# Nanobody variants against a nucleotidyltransferase domain-containing protein

Target sequence: MDTQLQQISQWLATQPDIRLAVGFGSVAEGTAKPDSDIDIAVRAEQPLDAERKMALIEGIASLAGRTVDLVDLARIGEPLRGEVLRGQRLFGSDEDWAEQMLRHIYDNEDFVPYVRRLLAERRERWLR

Starting nanobody (VHH): QVQLQESGGGLVQAGGSLRLSCAASGYTSGLLGTAWYRQAPGKEREFVAAITYLGSPEYADSVKGRFTISRDNAKNTVYLQMNSLKPEDTAVYYCAAFFIMDSGPDEYWGQGTQVTVSS

Structure prediction before any mutation:
Amino acid sequence: MDTQLQQISQWLATQPDIRLAVGFGSVAEGTAKPDSDIDIAVRAEQPLDAERKMALIEGIASLAGRTVDLVDLARIGEPLRGEVLRGQRLFGSDEDWAEQMLRHIYDNEDFVPYVRRLLAERRERWLR
Amino acid sequence: QVQLQESGGGLVQAGGSLRLSCAASGYTSGLLGTAWYRQAPGKEREFVAAITYLGSPEYADSVKGRFTISRDNAKNTVYLQMNSLKPEDTAVYYCAAFFIMDSGPDEYWGQGTQVTVSS
Repeated sequence: MDTQLQQISQWLATQPDIRLAVGFGSVAEGTAKPDSDIDIAVRAEQPLDAERKMALIEGIASLAGRTVDLVDLARIGEPLRGEVLRGQRLFGSDEDWAEQMLRHIYDNEDFVPYVRRLLAERRERWLR
Repeated sequence: QVQLQESGGGLVQAGGSLRLSCAASGYTSGLLGTAWYRQAPGKEREFVAAITYLGSPEYADSVKGRFTISRDNAKNTVYLQMNSLKPEDTAVYYCAAFFIMDSGPDEYWGQGTQVTVSS
């Protein structure tokens, strides 16, 4: 895990309302440039209001030293959910993670070939 | 970590019915869904049916209208009700379960159960 993402993960894990955190985009993939945003998705106990979202952005930005794009998994749809799911889980239970995967595959074509492809891509990118 | 056990196979006359079970035990958090595959002698393993953890079913064209997949989440068990069986349904039937988790495999397979349909 990237050192910045590790620091962000540790800080987000101290936030009692955050159940799941994901790093995605160029920083998580290791293709970021110095001026790239840091892309973070979260699932909180409740959908984030504007004040809470800003507080999280400010906390992450102070750790990263760069612009933050924060995504609330409770408020997004496709294709953005699919993009987040190809990212790196920073923390969260297998159950919370599976919930997001199940939402993603709900309206997709054939469950088995699609989920096999996604799991293989994830394992190659993040888990090997 | 996860063990899958198929049961319910056997010998049946064409036109008959069987119900297969796939029981999961061990660590089952992160389950996305379960699928049935079959493999006849000398053939490649082929997809039969799948059901997501939320209950959405999917079927191969060759079994639509004859087979029904269902799940009982309280028992961690998936069923395949096979009606109007034909000799070409003869195969070893395997269940597979798909998980999203950081450690361990993302697919688990049972050992299989034989289904034989005589004419």

The site is mostly helical. Target W97, A98, M101 and L102 form a hydrophobic surface that continues through F111, V115 and L119, with charged residues such as R89, D94 and D110 alongside. Binder L32, F98 and I100 cover much of it at the start. Numbering is sequential along each chain, without an antibody scheme.

All structures and outcomes here are computed predictions, untested by experiment. Each mutant is built from and compared with the best design so far, the incumbent.

## CDR3 and the helix around target W97

Model output for I100->F: essentially unaltered binding to the target. Binder I100 lies against target W97, A98, M101 and L119. The phenyl ring keeps W97 and M101 and reaches L85, but gives up A98 and L119. Contacts elsewhere also come and go, so gains and losses may cancel. The starting design stays.

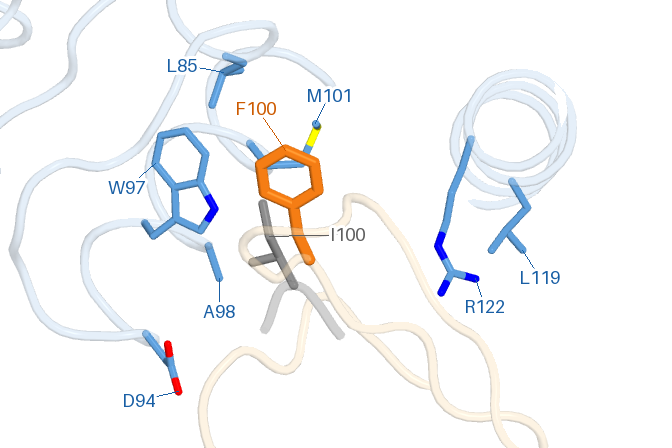
I100->F with target L85, W97, A98, M101 and L119, showing the old side chain in gray, the new in orange and the target in blue. Only one of the repeated predictions is pictured each time, with dashes for its possible hydrogen bonds; the description keeps to bonds found in a majority of the models.

Note re M101->R: improves predicted affinity. Binder M101 only grazes the target, whereas R101 makes a backbone hydrogen bond to target R89, and binder A50 and E58 settle against target F111. Nearby target D94 may favor the positive charge, although no salt bridge appears. This mutant becomes the incumbent.

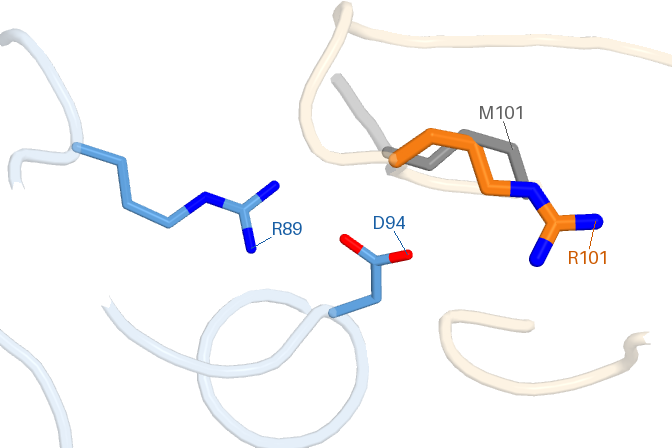
Binder M101->R beside target R89 and D94.

Once I100->K is made, the modelled interaction is severely undermined. Lysine retains target M101 but loses W97 and A98, and the binder shifts position. The likely cost is a charged group on a surface suited to hydrocarbon. I100 is kept.

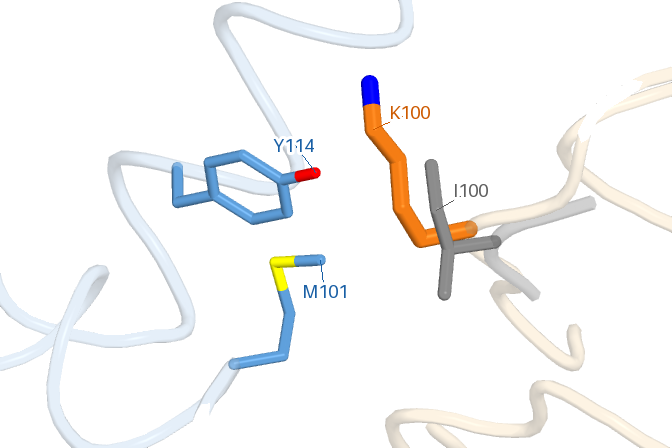
I100->K near target M101 and Y114, with the old binder laid onto the new pose.

With S56->R + I100->V + P105->V, predicted affinity rises. In CDR2, S56 hardly reaches target Y106, while arginine lies against it and forms a salt bridge with target D110. V100 keeps the partners of isoleucine. V105 retains target L118, trades L119 for M101, and makes a backbone hydrogen bond to R122, where proline only packed. No single mutation can take the credit, and all three carry forward.

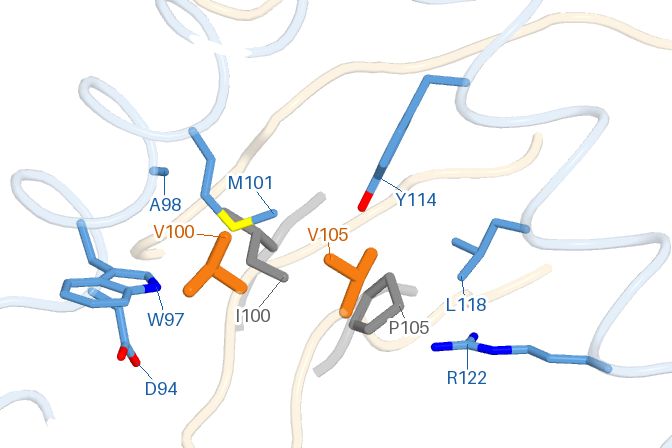
I100->V + P105->V among target W97, A98, M101, L118 and R122.

So, V100->F versus the incumbent: the mutant is predicted to bind tighter. The ring adds target L85 while holding W97, A98 and M101. Phenylalanine brings no gain over isoleucine in the starting design, where it loses target A98, so its value seems to depend on the surrounding residues or on what it replaces. F100 joins the incumbent.

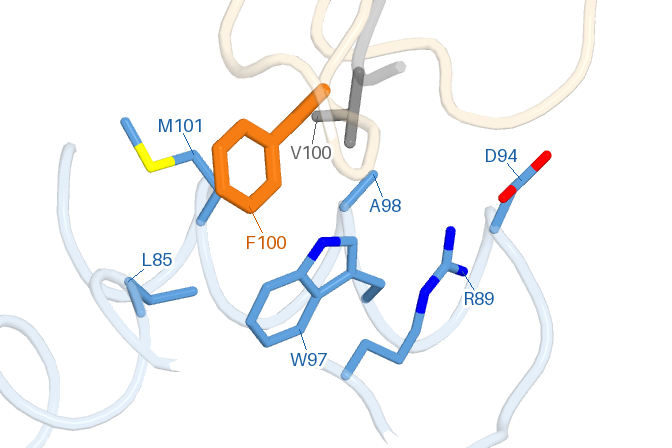
V100->F with target L85, W97, A98 and M101.

## The three loops across the helical face

Model output for R56->E + E58->D + R101->M: greatly impaired binding. The mutant cannot be placed reliably, so only the old contacts are informative. Binder R56 pairs with target D110, and glutamate would turn that attraction into repulsion. The shorter D58 may fall short of the target backbone at F111 and V112, to which E58 hydrogen-bonds. Binder R101 by now makes only marginal contact. The set is dropped.

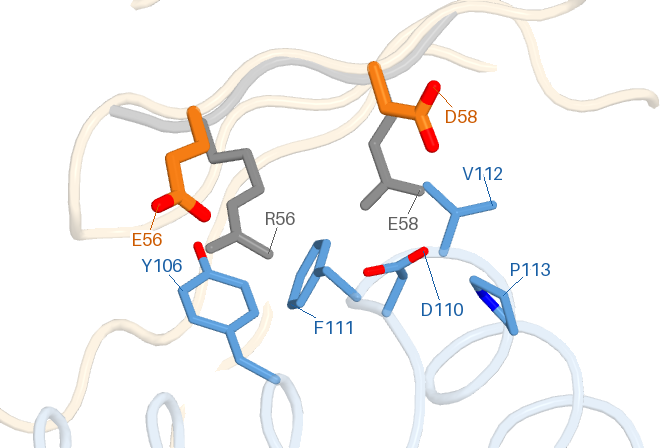
R56->E + E58->D laid onto the incumbent's pose, near target Y106, D110, F111 and V112.

Note re Y27->A + G33->A + L54->F: sharply weakens predicted affinity. No dependable complex emerges. In CDR1, alanine cannot supply the side-chain hydrogen bonding of Y27, a partner of target D94, and A33 adds a methyl group near target F111. In CDR2, a rigid ring replaces the leucine resting on target L102. Any of these could be responsible, and none is kept.

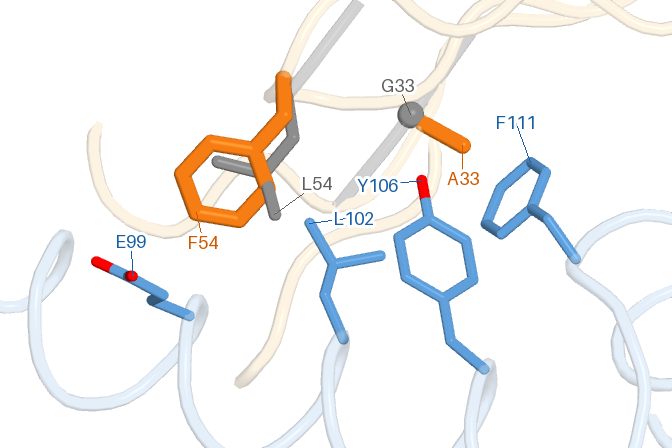
G33->A + L54->F laid onto the incumbent's pose, near target L102, Y106 and F111.

Once L31->S + F98->M + D102->G is made, the computed interaction is badly undermined, and the binding geometry becomes uncertain. Binder L31 only brushes target A98, but F98 spans target F111, V115, L118 and L119, and D102 forms a salt bridge with target R89. The mutant plausibly sacrifices both packing and charge pairing, and is set aside.

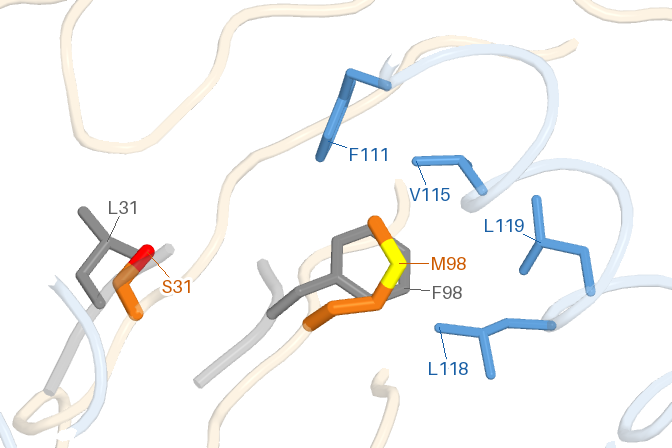
L31->S + F98->M, with target F111, V115, L118 and L119.

With G30->K + L32->V + R101->F, expected affinity falls steeply, and the model settles on no clear arrangement. Binder G30 and R101 are peripheral, while L32 sits on target A98, M101 and L102. Shortening that leucine is a candidate cause, though the bulk of K30 or the lost charge at 101 may contribute. The incumbent stands.

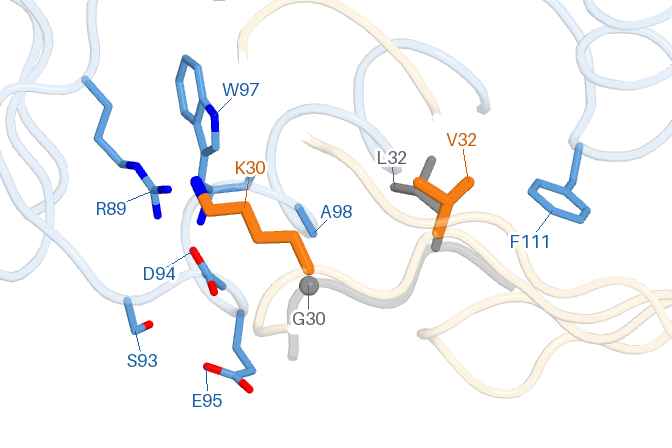
G30->K + L32->V laid onto the incumbent's pose, near target D94, E95, A98 and F111.

## Target D110 to R122 and the facing loops

So, E58->R versus the incumbent: the mutant is predicted to bind far more weakly, with no trustworthy placement. Binder E58 sits close to target D110, so reversing its charge looks attractive on paper. However, it also packs against target V112 and hydrogen-bonds to the backbone of F111 and V112. A carboxylate can accept bonds from backbone amides and an arginine side chain cannot, which probably outweighs any relief of repulsion. E58 stays.

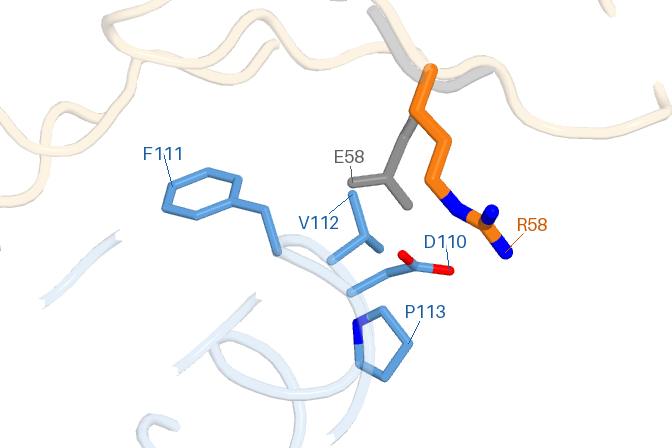
E58->R laid onto the incumbent's pose, beside target D110, F111, V112 and P113.

Model output for F98->M: strongly impaired binding. Methionine still touches target F111 and V115 but loses L118 and L119. The salt bridge from binder R56 to target D110 also disappears, as does the contact of binder A50 with target F111. Hydrophobicity alone seems insufficient at this CDR3 position, where a broad ring covers more of the helix. F98 is retained.

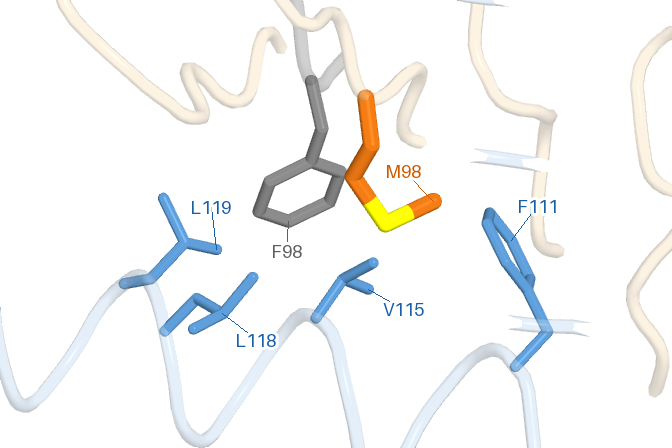
F98->M against target F111, V115, L118 and L119.

Note re F100->I + R101->M + V105->Q: greatly weakens predicted affinity, leaving the complex unresolved. Binder positions 100 and 101 return to their starting residues, removing the ring that reaches target L85. Glutamine puts a polar amide where V105 meets target Y114 and L118. Poorer hydrophobic coverage by CDR3 is a reasonable reading, but the effects cannot be separated. None carries forward.

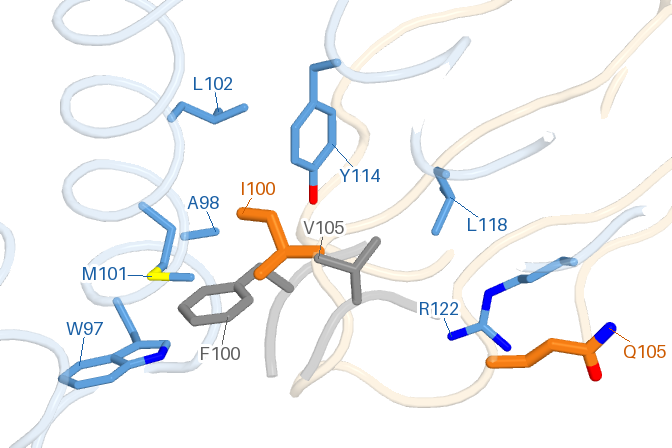
F100->I + V105->Q among target W97, M101, Y114, L118 and R122.

Once F98->A is made, the modelled interaction is heavily undermined, and no convincing binding mode remains. A methyl group can hardly cover target F111, V115, L118 and L119 as the ring does. Together with the methionine result, this suggests a need for a large, flat side chain. The incumbent is unchanged.

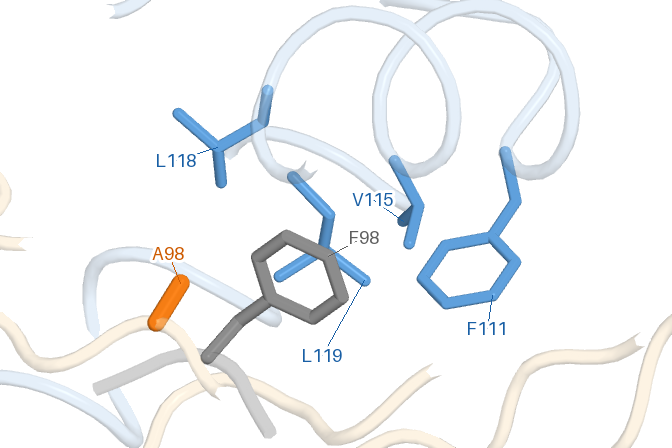
F98->A facing target F111, V115, L118 and L119.

## CDR1, CDR2 and the charged rim

With L54->R, computed affinity falls sharply. Binder L54 rests on target L102, a leucine pair that can exclude water. The mutant has no reliable structure to inspect, but a charged group is probably costly on this nonpolar patch. L54 remains.

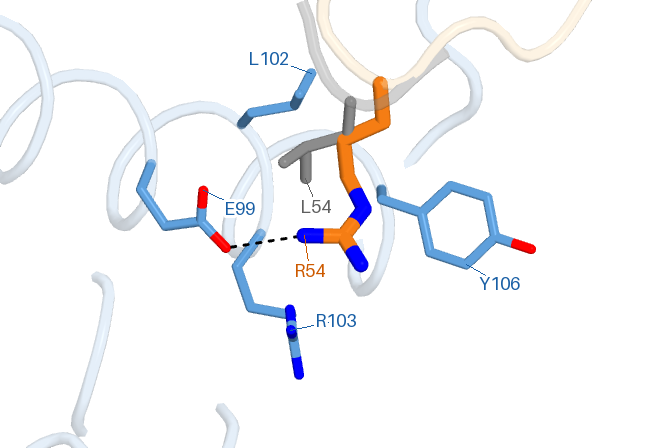
L54->R near target E99, L102, R103 and Y106.

So, T34->K versus the incumbent: the mutant is expected to bind much more weakly. Both residues merely skim target F111, so the direct contacts do not explain the result. Elsewhere, binder R56 loses its salt bridge to target D110, and binder A50 and E58 lose packing on target F111 and V112, while other contacts form. The effect may be indirect. T34 is kept.

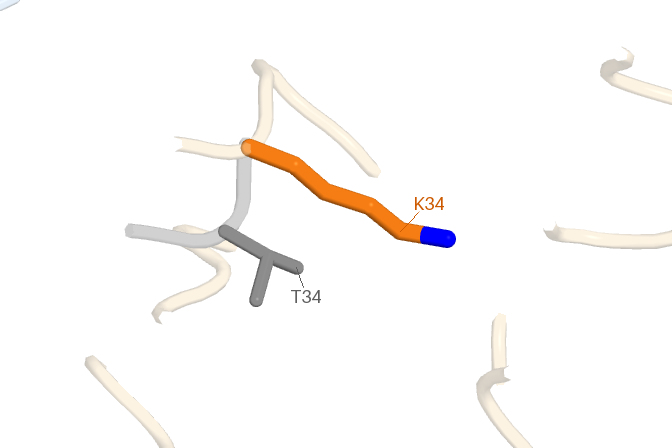
T34->K, with no target residue close enough to be drawn.

Model output for L32->V: severely impaired binding, without a well-defined complex. Valine is shorter than leucine and branches nearer the backbone, so it probably cannot reach across target A98, M101 and L102. This mutation alone could account for the loss in the earlier triple containing it, though that does not clear the other two. L32 stays.

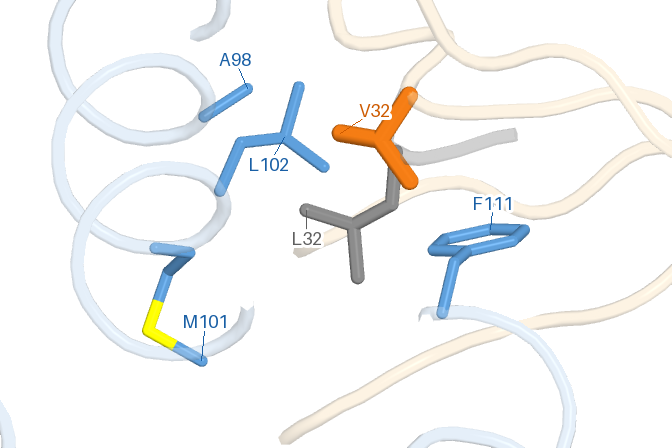
L32->V with target A98, M101, L102 and F111.

Note re R56->M: weakens predicted affinity by a wide margin. Methionine preserves packing on target Y106 but cannot form the salt bridge to D110, and some contacts elsewhere rearrange. The charge therefore appears important, perhaps also because it offsets binder E58 near the same aspartate. R56 is retained.

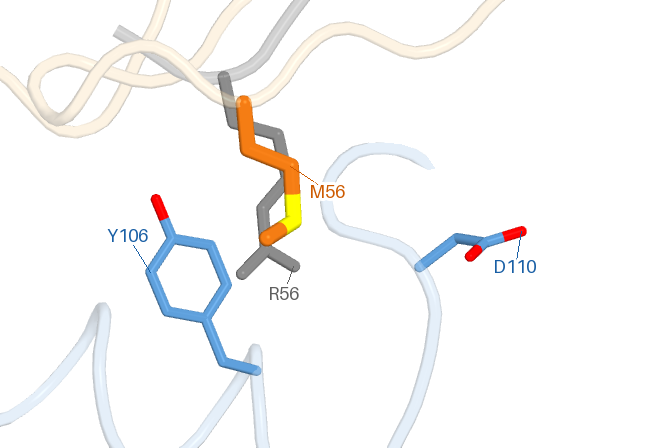
R56->M beside target Y106 and D110.

Once S29->K + R56->W + D102->W is made, the predicted interaction is deeply undermined, and the binder's position is unclear. In the incumbent, S29 hydrogen-bonds to target D94, while R56 and D102 pair with target D110 and R89. Bulky, neutral tryptophans can replace neither salt bridge, a likely cost, although the share of each mutation is unknown. The mutant is dropped.

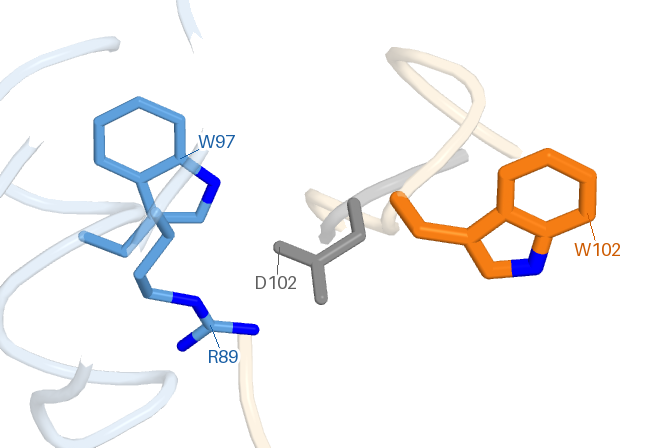
D102->W laid onto the incumbent's pose, near target R89 and W97.

## The whole interface

The best design of the series is S56->R + I100->F + M101->R + P105->V relative to the start. It is predicted to bind far better than the starting nanobody, and its interface is modelled with confidence.

Final sequence: QVQLQESGGGLVQAGGSLRLSCAASGYTSGLLGTAWYRQAPGKEREFVAAITYLGRPEYADSVKGRFTISRDNAKNTVYLQMNSLKPEDTAVYYCAAFFFRDSGVDEYWGQGTQVTVSS

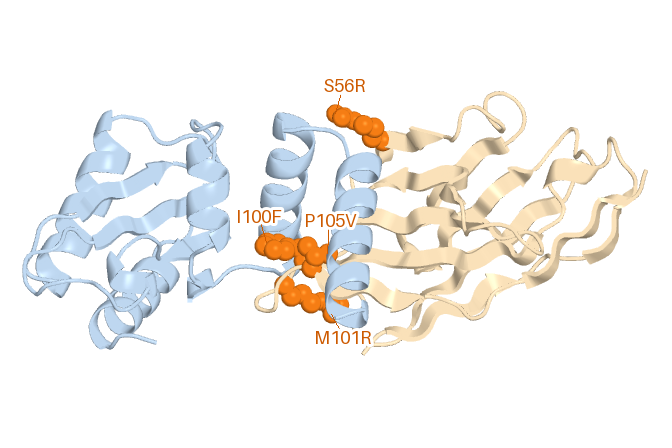
The final complex, with the target in pale blue, the binder in pale orange and the side chains that differ from the start as orange spheres.

The predictions favor well-fitted hydrophobic side chains across the target's helices. Binder position 98 is best served by a ring spanning target F111, V115, L118 and L119, and position 100, in the final background, by a phenylalanine reaching target L85 and W97. Leucines suit binder 32 and 54, around target L102.

At the rim, the predictions favor arginine at binder 56 opposite target D110, glutamate at 58 for the target backbone at F111 and V112, and arginine over methionine at 101, for reasons the final contacts leave unclear. Binder V105 adds packing, D102 pairs with target R89, and Y27 and S29 hydrogen-bond to target D94, but these positions are varied only in combination, so their individual worth is less certain.

The changes to avoid, on these predictions, are smaller side chains at binder 32 or 98, positive charge at 34, 54, 58 or 100, and loss of the positive charge at 56.